Designing a minibinder against molybdopterin synthase

How does a small protein grip a surface where oily and charged side chains lie side by side? This site on the molybdopterin synthase catalytic subunit from Hyphomicrobiales mixes aromatic rings and a methionine with glutamates, lysines and loop backbone. A binder has to cover nonpolar surface while compensating any polar group it takes out of water.

Target sequence: MKIKISVQPQDFDMGAEVDKIRNHSASVGGIVAFCGLCRSEGGRLSALEIEHYPGMAEKRIKQIVDDASTRWSLEGVTVIHRFGTIKVGEQIVLVVTASPHRREAFDAANFIMDFLKTEAPFWKKEHLRDGTPQNWVEAKATDEHTKVRWQKKSGQSKK

Starting binder, 85 residues: QLFPSAVDAIREMKDFLRRIGFEVRVDGDRATLRPLHPEKAEQYKQFVKALGRILADDGIPFSPITVEGFEDDPEFERFLREVSQ

All structures and effects on binding here are computed, so they are plausible estimates and not measurements.

1. Binder F16, in the first helix, rests against target H52 and Y53. Is the F16V variant predicted to retain less affinity than the starting design? Result: Yes, it retains less. Valine touches target W123 instead, and is probably too short to cover what the ring covers.

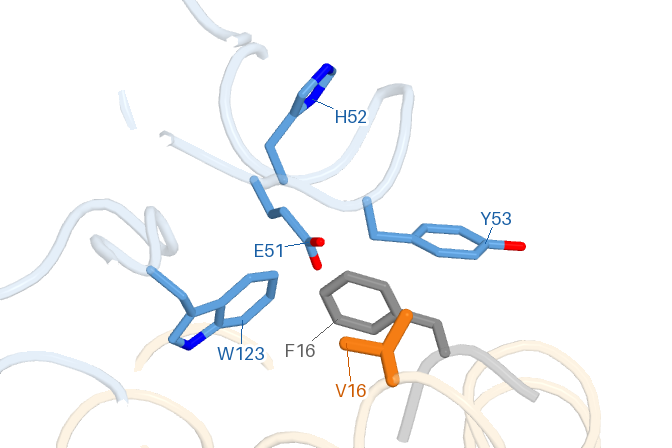
F16V, with the old side chain in gray, the new one in orange, and target E51, H52, Y53 and W123 in blue. Dashes in these pictures mark polar contacts in a single prediction; the description keeps to bonds found in a majority of the models.

2. Binder I20 touches target W123, E42 meets target A139, F47 spans target M56 and W123, and I54 lies against target M56, K59 and R60. Does I20H/E42S/F47M/I54M leave predicted affinity intact? Result: No, it drops sharply. H20 and S42 hydrogen-bond to target E51 and E138 respectively, but M47 loses target M56 and M54 loses target R60. Poorer packing may outweigh the new bonds, though no single change can be blamed.

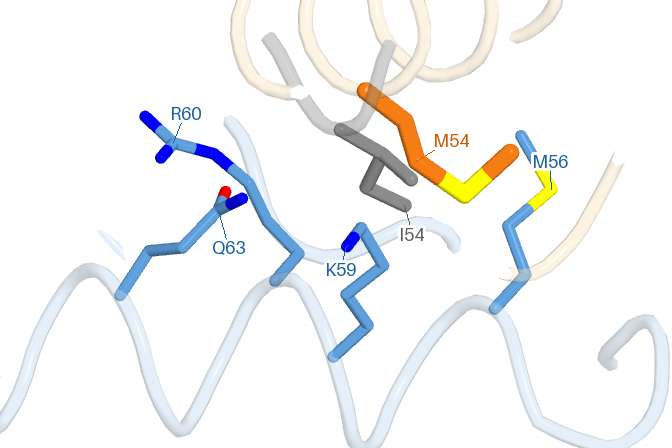
I54M beside target M56, K59, R60 and Q63.

3. Assume F47V alone replaces the ring between target M56 and W123. Is binding predicted to drop? Result: Yes, it drops. Valine keeps W123 but no longer reaches M56, and its short, nonpolar side chain seems to offer nothing in exchange.

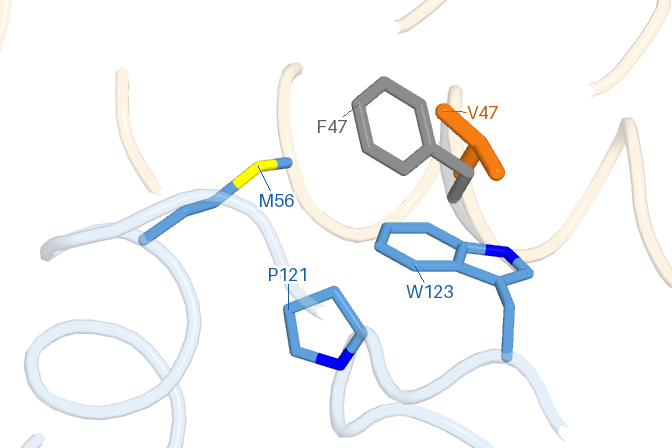
F47V with target M56, P121 and W123.

4. What happens to modelled binding if I54V trims the side chain lying on target M56, K59 and R60? Result: It is roughly unchanged, and the starting design stays. Valine loses M56 while binder D57 picks up target K59, so isoleucine's extra carbon appears dispensable.

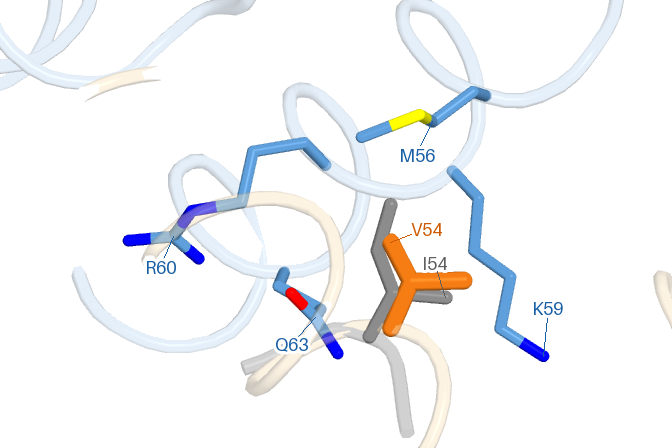
I54V with target M56, K59, R60 and Q63.

5. In the binder's second helix, E42 touches target A139 near the like-charged E144, and Q46 touches target T118. Is E42H/Q46R expected to retain less affinity than the best design so far? Result: No, it holds more, and both changes carry forward. H42 hydrogen-bonds to target E138, and R46 to the backbone of target A120 and F122. Relief of charge repulsion and the added bonds could each contribute.

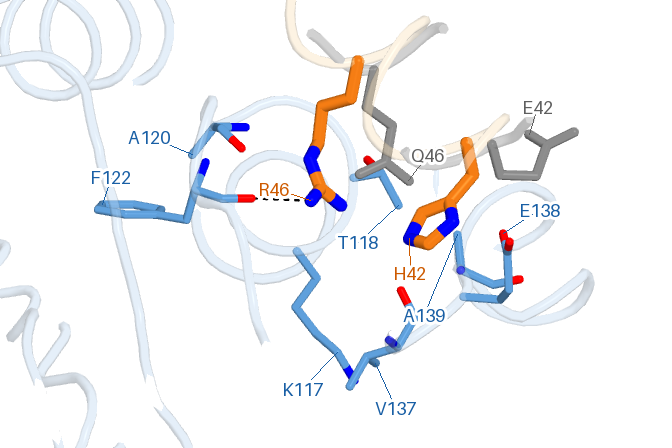
E42H/Q46R amid target T118, A120, F122, E138 and A139.

6. Binder K40 leans from a loop onto target W136. Does K40Y leave computed affinity where it is? Result: No, affinity actually increases, and Y40 is kept. Tyrosine covers target W136 and E138, and the backbone of binder A41 gains a hydrogen bond to E138. A broad ring probably fits here better than a flexible lysine, even though some hydrogen bonds disappear elsewhere.

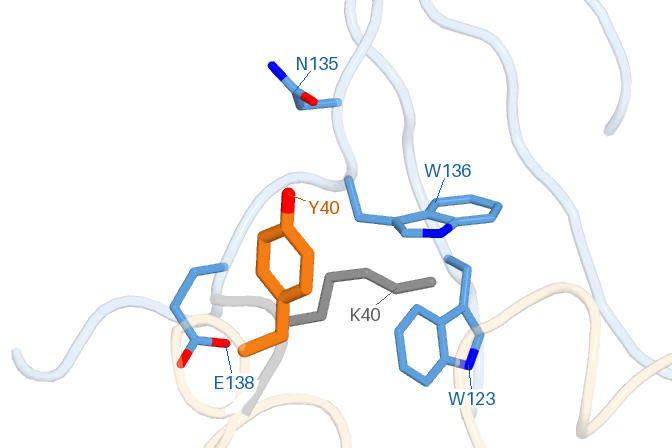
K40Y near target W123, N135, W136 and E138.

7. Binder E12 makes a backbone hydrogen bond to target Y53, and M13 touches target Y53 and M56. With E12W/M13V, is binding predicted to drop? Result: Yes, steeply. Tryptophan only grazes Y53, and valine falls short of M56. Either loss could matter, and this pair cannot separate them.

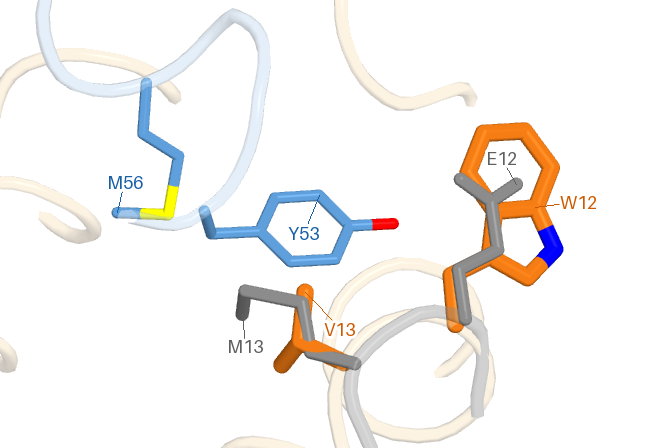
E12W/M13V beside target Y53 and M56.

8. Binder Y44 sits against target W123. What happens to predicted binding with Y44G? Result: It gets much weaker. Glycine makes no lasting contact with the target, and its flexibility may also loosen the second helix.

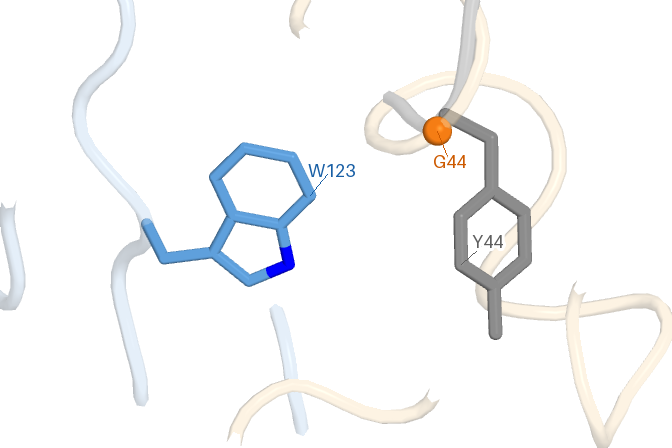
Y44G beside target W123.

9. Binder F47 touches target M56, P121 and W123. Binder R53 pairs with target E119 but lies against the like-charged R60, while binder K49 and P74 make no stable contact. Is F47Q/K49R/R53W/P74E predicted to retain less affinity than the best design so far? Result: No, it holds more, and all four changes carry forward. Q47 hydrogen-bonds to target W123, R49 forms salt bridges with target E119 and E144, and W53 lies on target R60 and K159. E74 stays out of contact. Better charge matching is a plausible reason, but the credit belongs to the set.

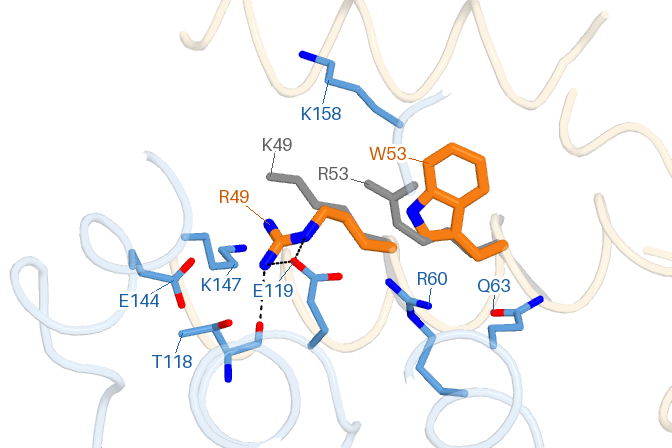
K49R/R53W with target R60, Q63, T118, E119 and E144.

10. Binder I20 touches target W123 and W136, E39 grazes target E138, Y40 covers target W136 and E138, and H42 meets target E138, A139 and E144. Does I20V/E39Y/Y40F/H42N leave modelled affinity intact? Result: Yes, it is about the same, and the variant is not adopted. V20 and F40 preserve their predecessors' packing partners, and N42 packs less but keeps a backbone hydrogen bond to E138. This suggests that the hydroxyl of Y40 is not essential.

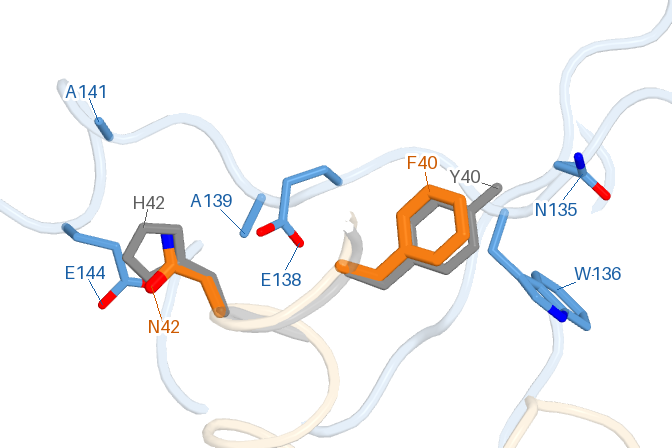
Y40F/H42N with target N135, W136, E138, A139 and E144.

11. Binder F16 rests on target H52 and Y53, while D57 just brushes target Q63 and K159. Assume F16N/D57Y is introduced. Is binding predicted to drop? Result: Yes, by a wide margin. Y57 settles against target Q63, but N16 loses target H52. Together with F16V, this points to the missing ring, although Y57 may share the blame.

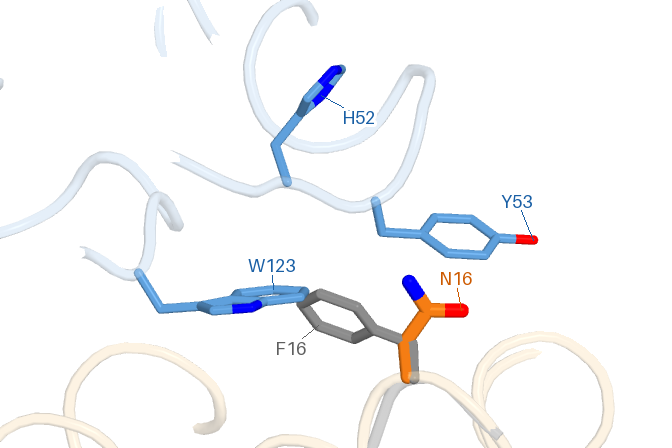
F16N with target H52, Y53 and W123.

12. Binder Q47 hydrogen-bonds to target W123, and A50 nestles against target R60 and P121. What happens to computed binding with Q47R/A50D? Result: It gets far weaker. R47 lies along target W123 and W136, while D50 takes over the bond to W123 and leaves alanine's partners. Placing charges in this largely nonpolar stretch is probably costly.

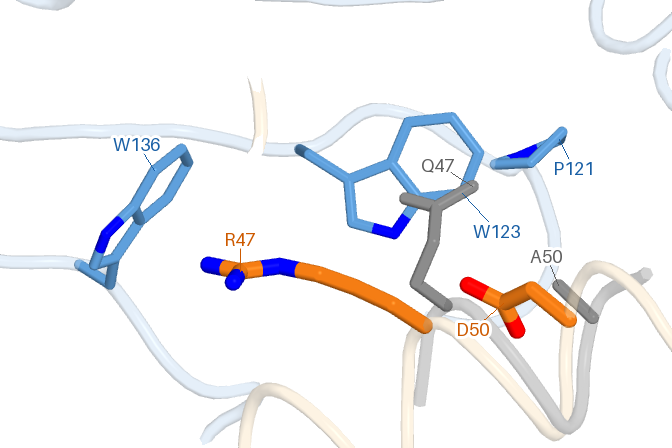
Q47R/A50D near target P121, W123 and W136, with the old binder laid onto the new pose.

13. Binder E12 has a backbone hydrogen bond to target Y53. Is the E12T variant expected to retain less affinity? Result: No, it retains about the same, and E12 stays. Threonine hardly reaches Y53, so that bond seems expendable. The loss in variant 7 therefore more likely comes from M13V or from tryptophan's bulk.

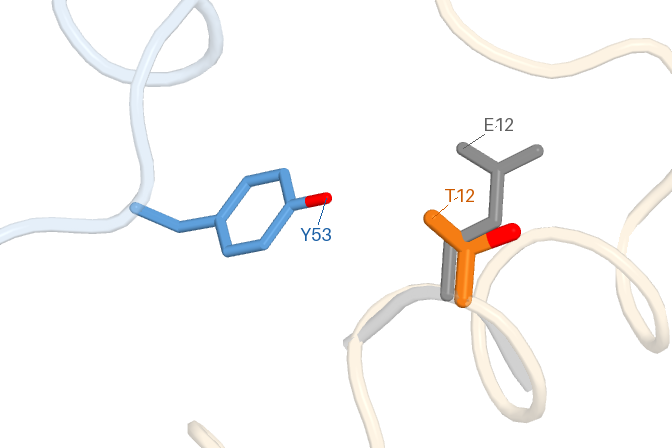
E12T beside target Y53.

14. Binder R46 now runs along target T118 to P121, bonds to the backbone of target K117 and T118, and pairs with target E144. Does R46D leave predicted affinity intact? Result: No, it falls a long way. Aspartate only skims T118, and the binder shifts position. A short acid presumably cannot replace arginine's reach or hydrogen-bond donors, and may be repelled by nearby glutamates.

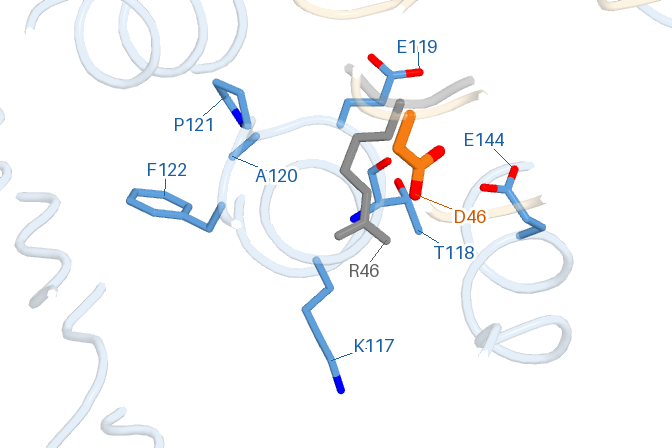
R46D with target K117 through F122, and E144.

15. Binder L51 presses against target M56. If L51N is introduced, is binding predicted to drop? Result: Yes, severely. The binder can no longer be placed reliably, so there are no new contacts to interpret. A polar amide is probably a poor substitute for leucine against methionine.

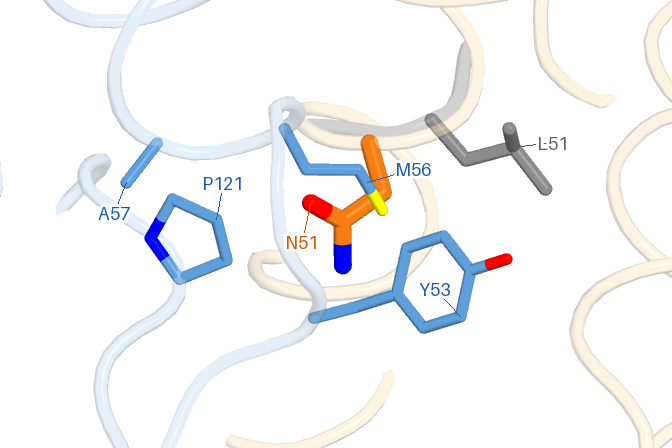
L51N laid onto the earlier design's pose, near target Y53, M56, A57 and P121.

16. Binder F3 touches target Y53 and M56, and binder L51 also meets M56. What happens to modelled binding with F3E/L51F? Result: It gets much weaker. F51 still touches M56, but E3 makes no lasting contact, and binder L2 lets go of target G55, M56 and K59. The likely cost is release of the N-terminal loop, though either change could cause it.

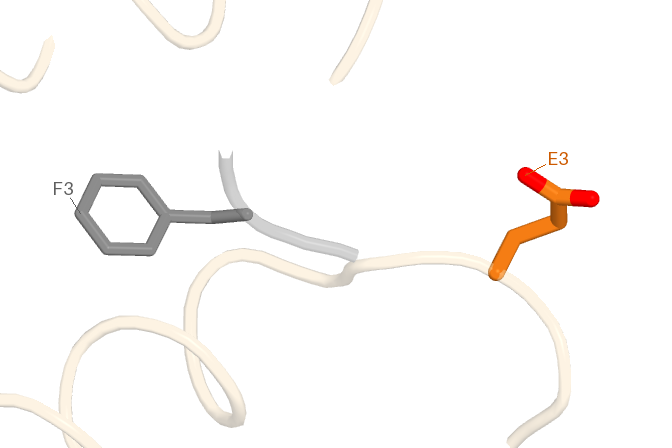
F3E, with the old binder laid onto the new pose and no target residue close enough to draw.

17. Binder A50 tucks against target R60 and P121. Is A50V predicted to retain less affinity than the best design so far? Result: Yes, it retains less. Valine adds a contact with target M56, yet binder H42 and R46 lose some packing. The branched side chain may hold the helix away from the target, and it favors helix formation less than alanine does.

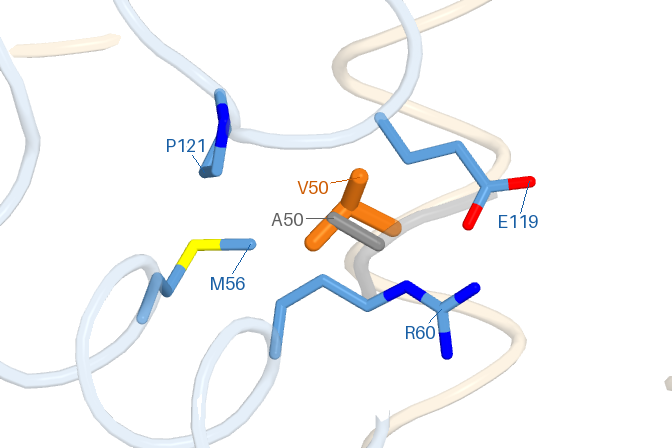
A50V with target M56, R60, E119 and P121.

18. Binder A50 meets target R60 and P121, and its neighbor L51 meets target M56. Does A50M/L51R leave computed affinity intact? Result: No, it drops heavily. No dependable arrangement of the complex emerges, so contacts cannot explain the loss. Crowding at position 50 and a charge at position 51 would both fit the earlier variants.

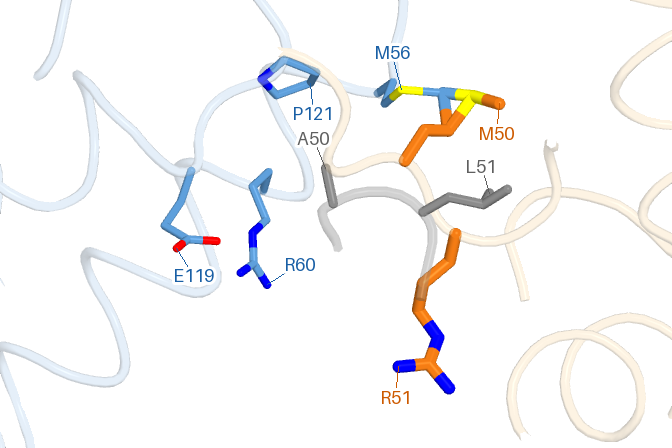
A50M/L51R with target M56, R60, E119 and P121.

The best design overall is variant 9, which carries K40Y/E42H/Q46R/F47Q/K49R/R53W/P74E and is predicted to bind far better than the start.

Final sequence: QLFPSAVDAIREMKDFLRRIGFEVRVDGDRATLRPLHPEYAHQYKRQVRALGWILADDGIPFSPITVEGFEDDEEFERFLREVSQ

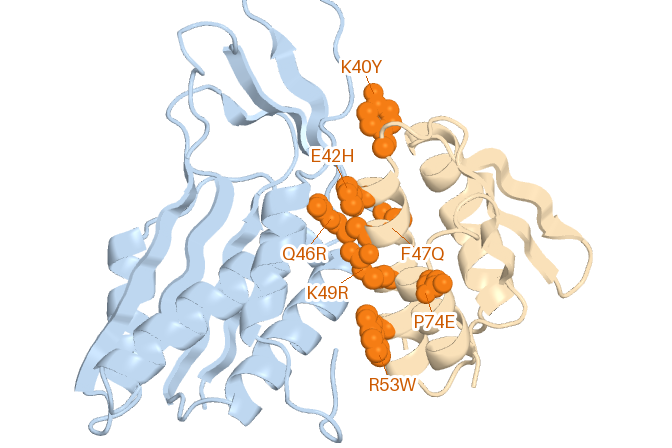
The final complex, with the target in pale blue, the binder in pale orange, and side chains that differ from the start as orange spheres.

So what does this target want? The predictions favor nonpolar cover over target H52, Y53 and M56, from an aromatic ring at binder position 16 and leucine at 51, probably helped by binder F3 and M13. They also favor rings at binder positions 44 and 40, against target W123 and W136. Binder position 46 is best served by a long, positive hydrogen-bond donor that reaches the backbone around target T118 and the charge of E144, while position 50 suits a small alanine. Binder H42, Q47, R49 and W53 belong to favorable combinations, but their separate contributions are unknown.

Binder positions 12 and 54 tolerate modest changes, as do 20, 39, 40 and 42 in the combination tried. The predictions argue against removing the rings at 16 or 44, shortening 47 to valine, placing an acid at 46, enlarging 50, or making 51 polar.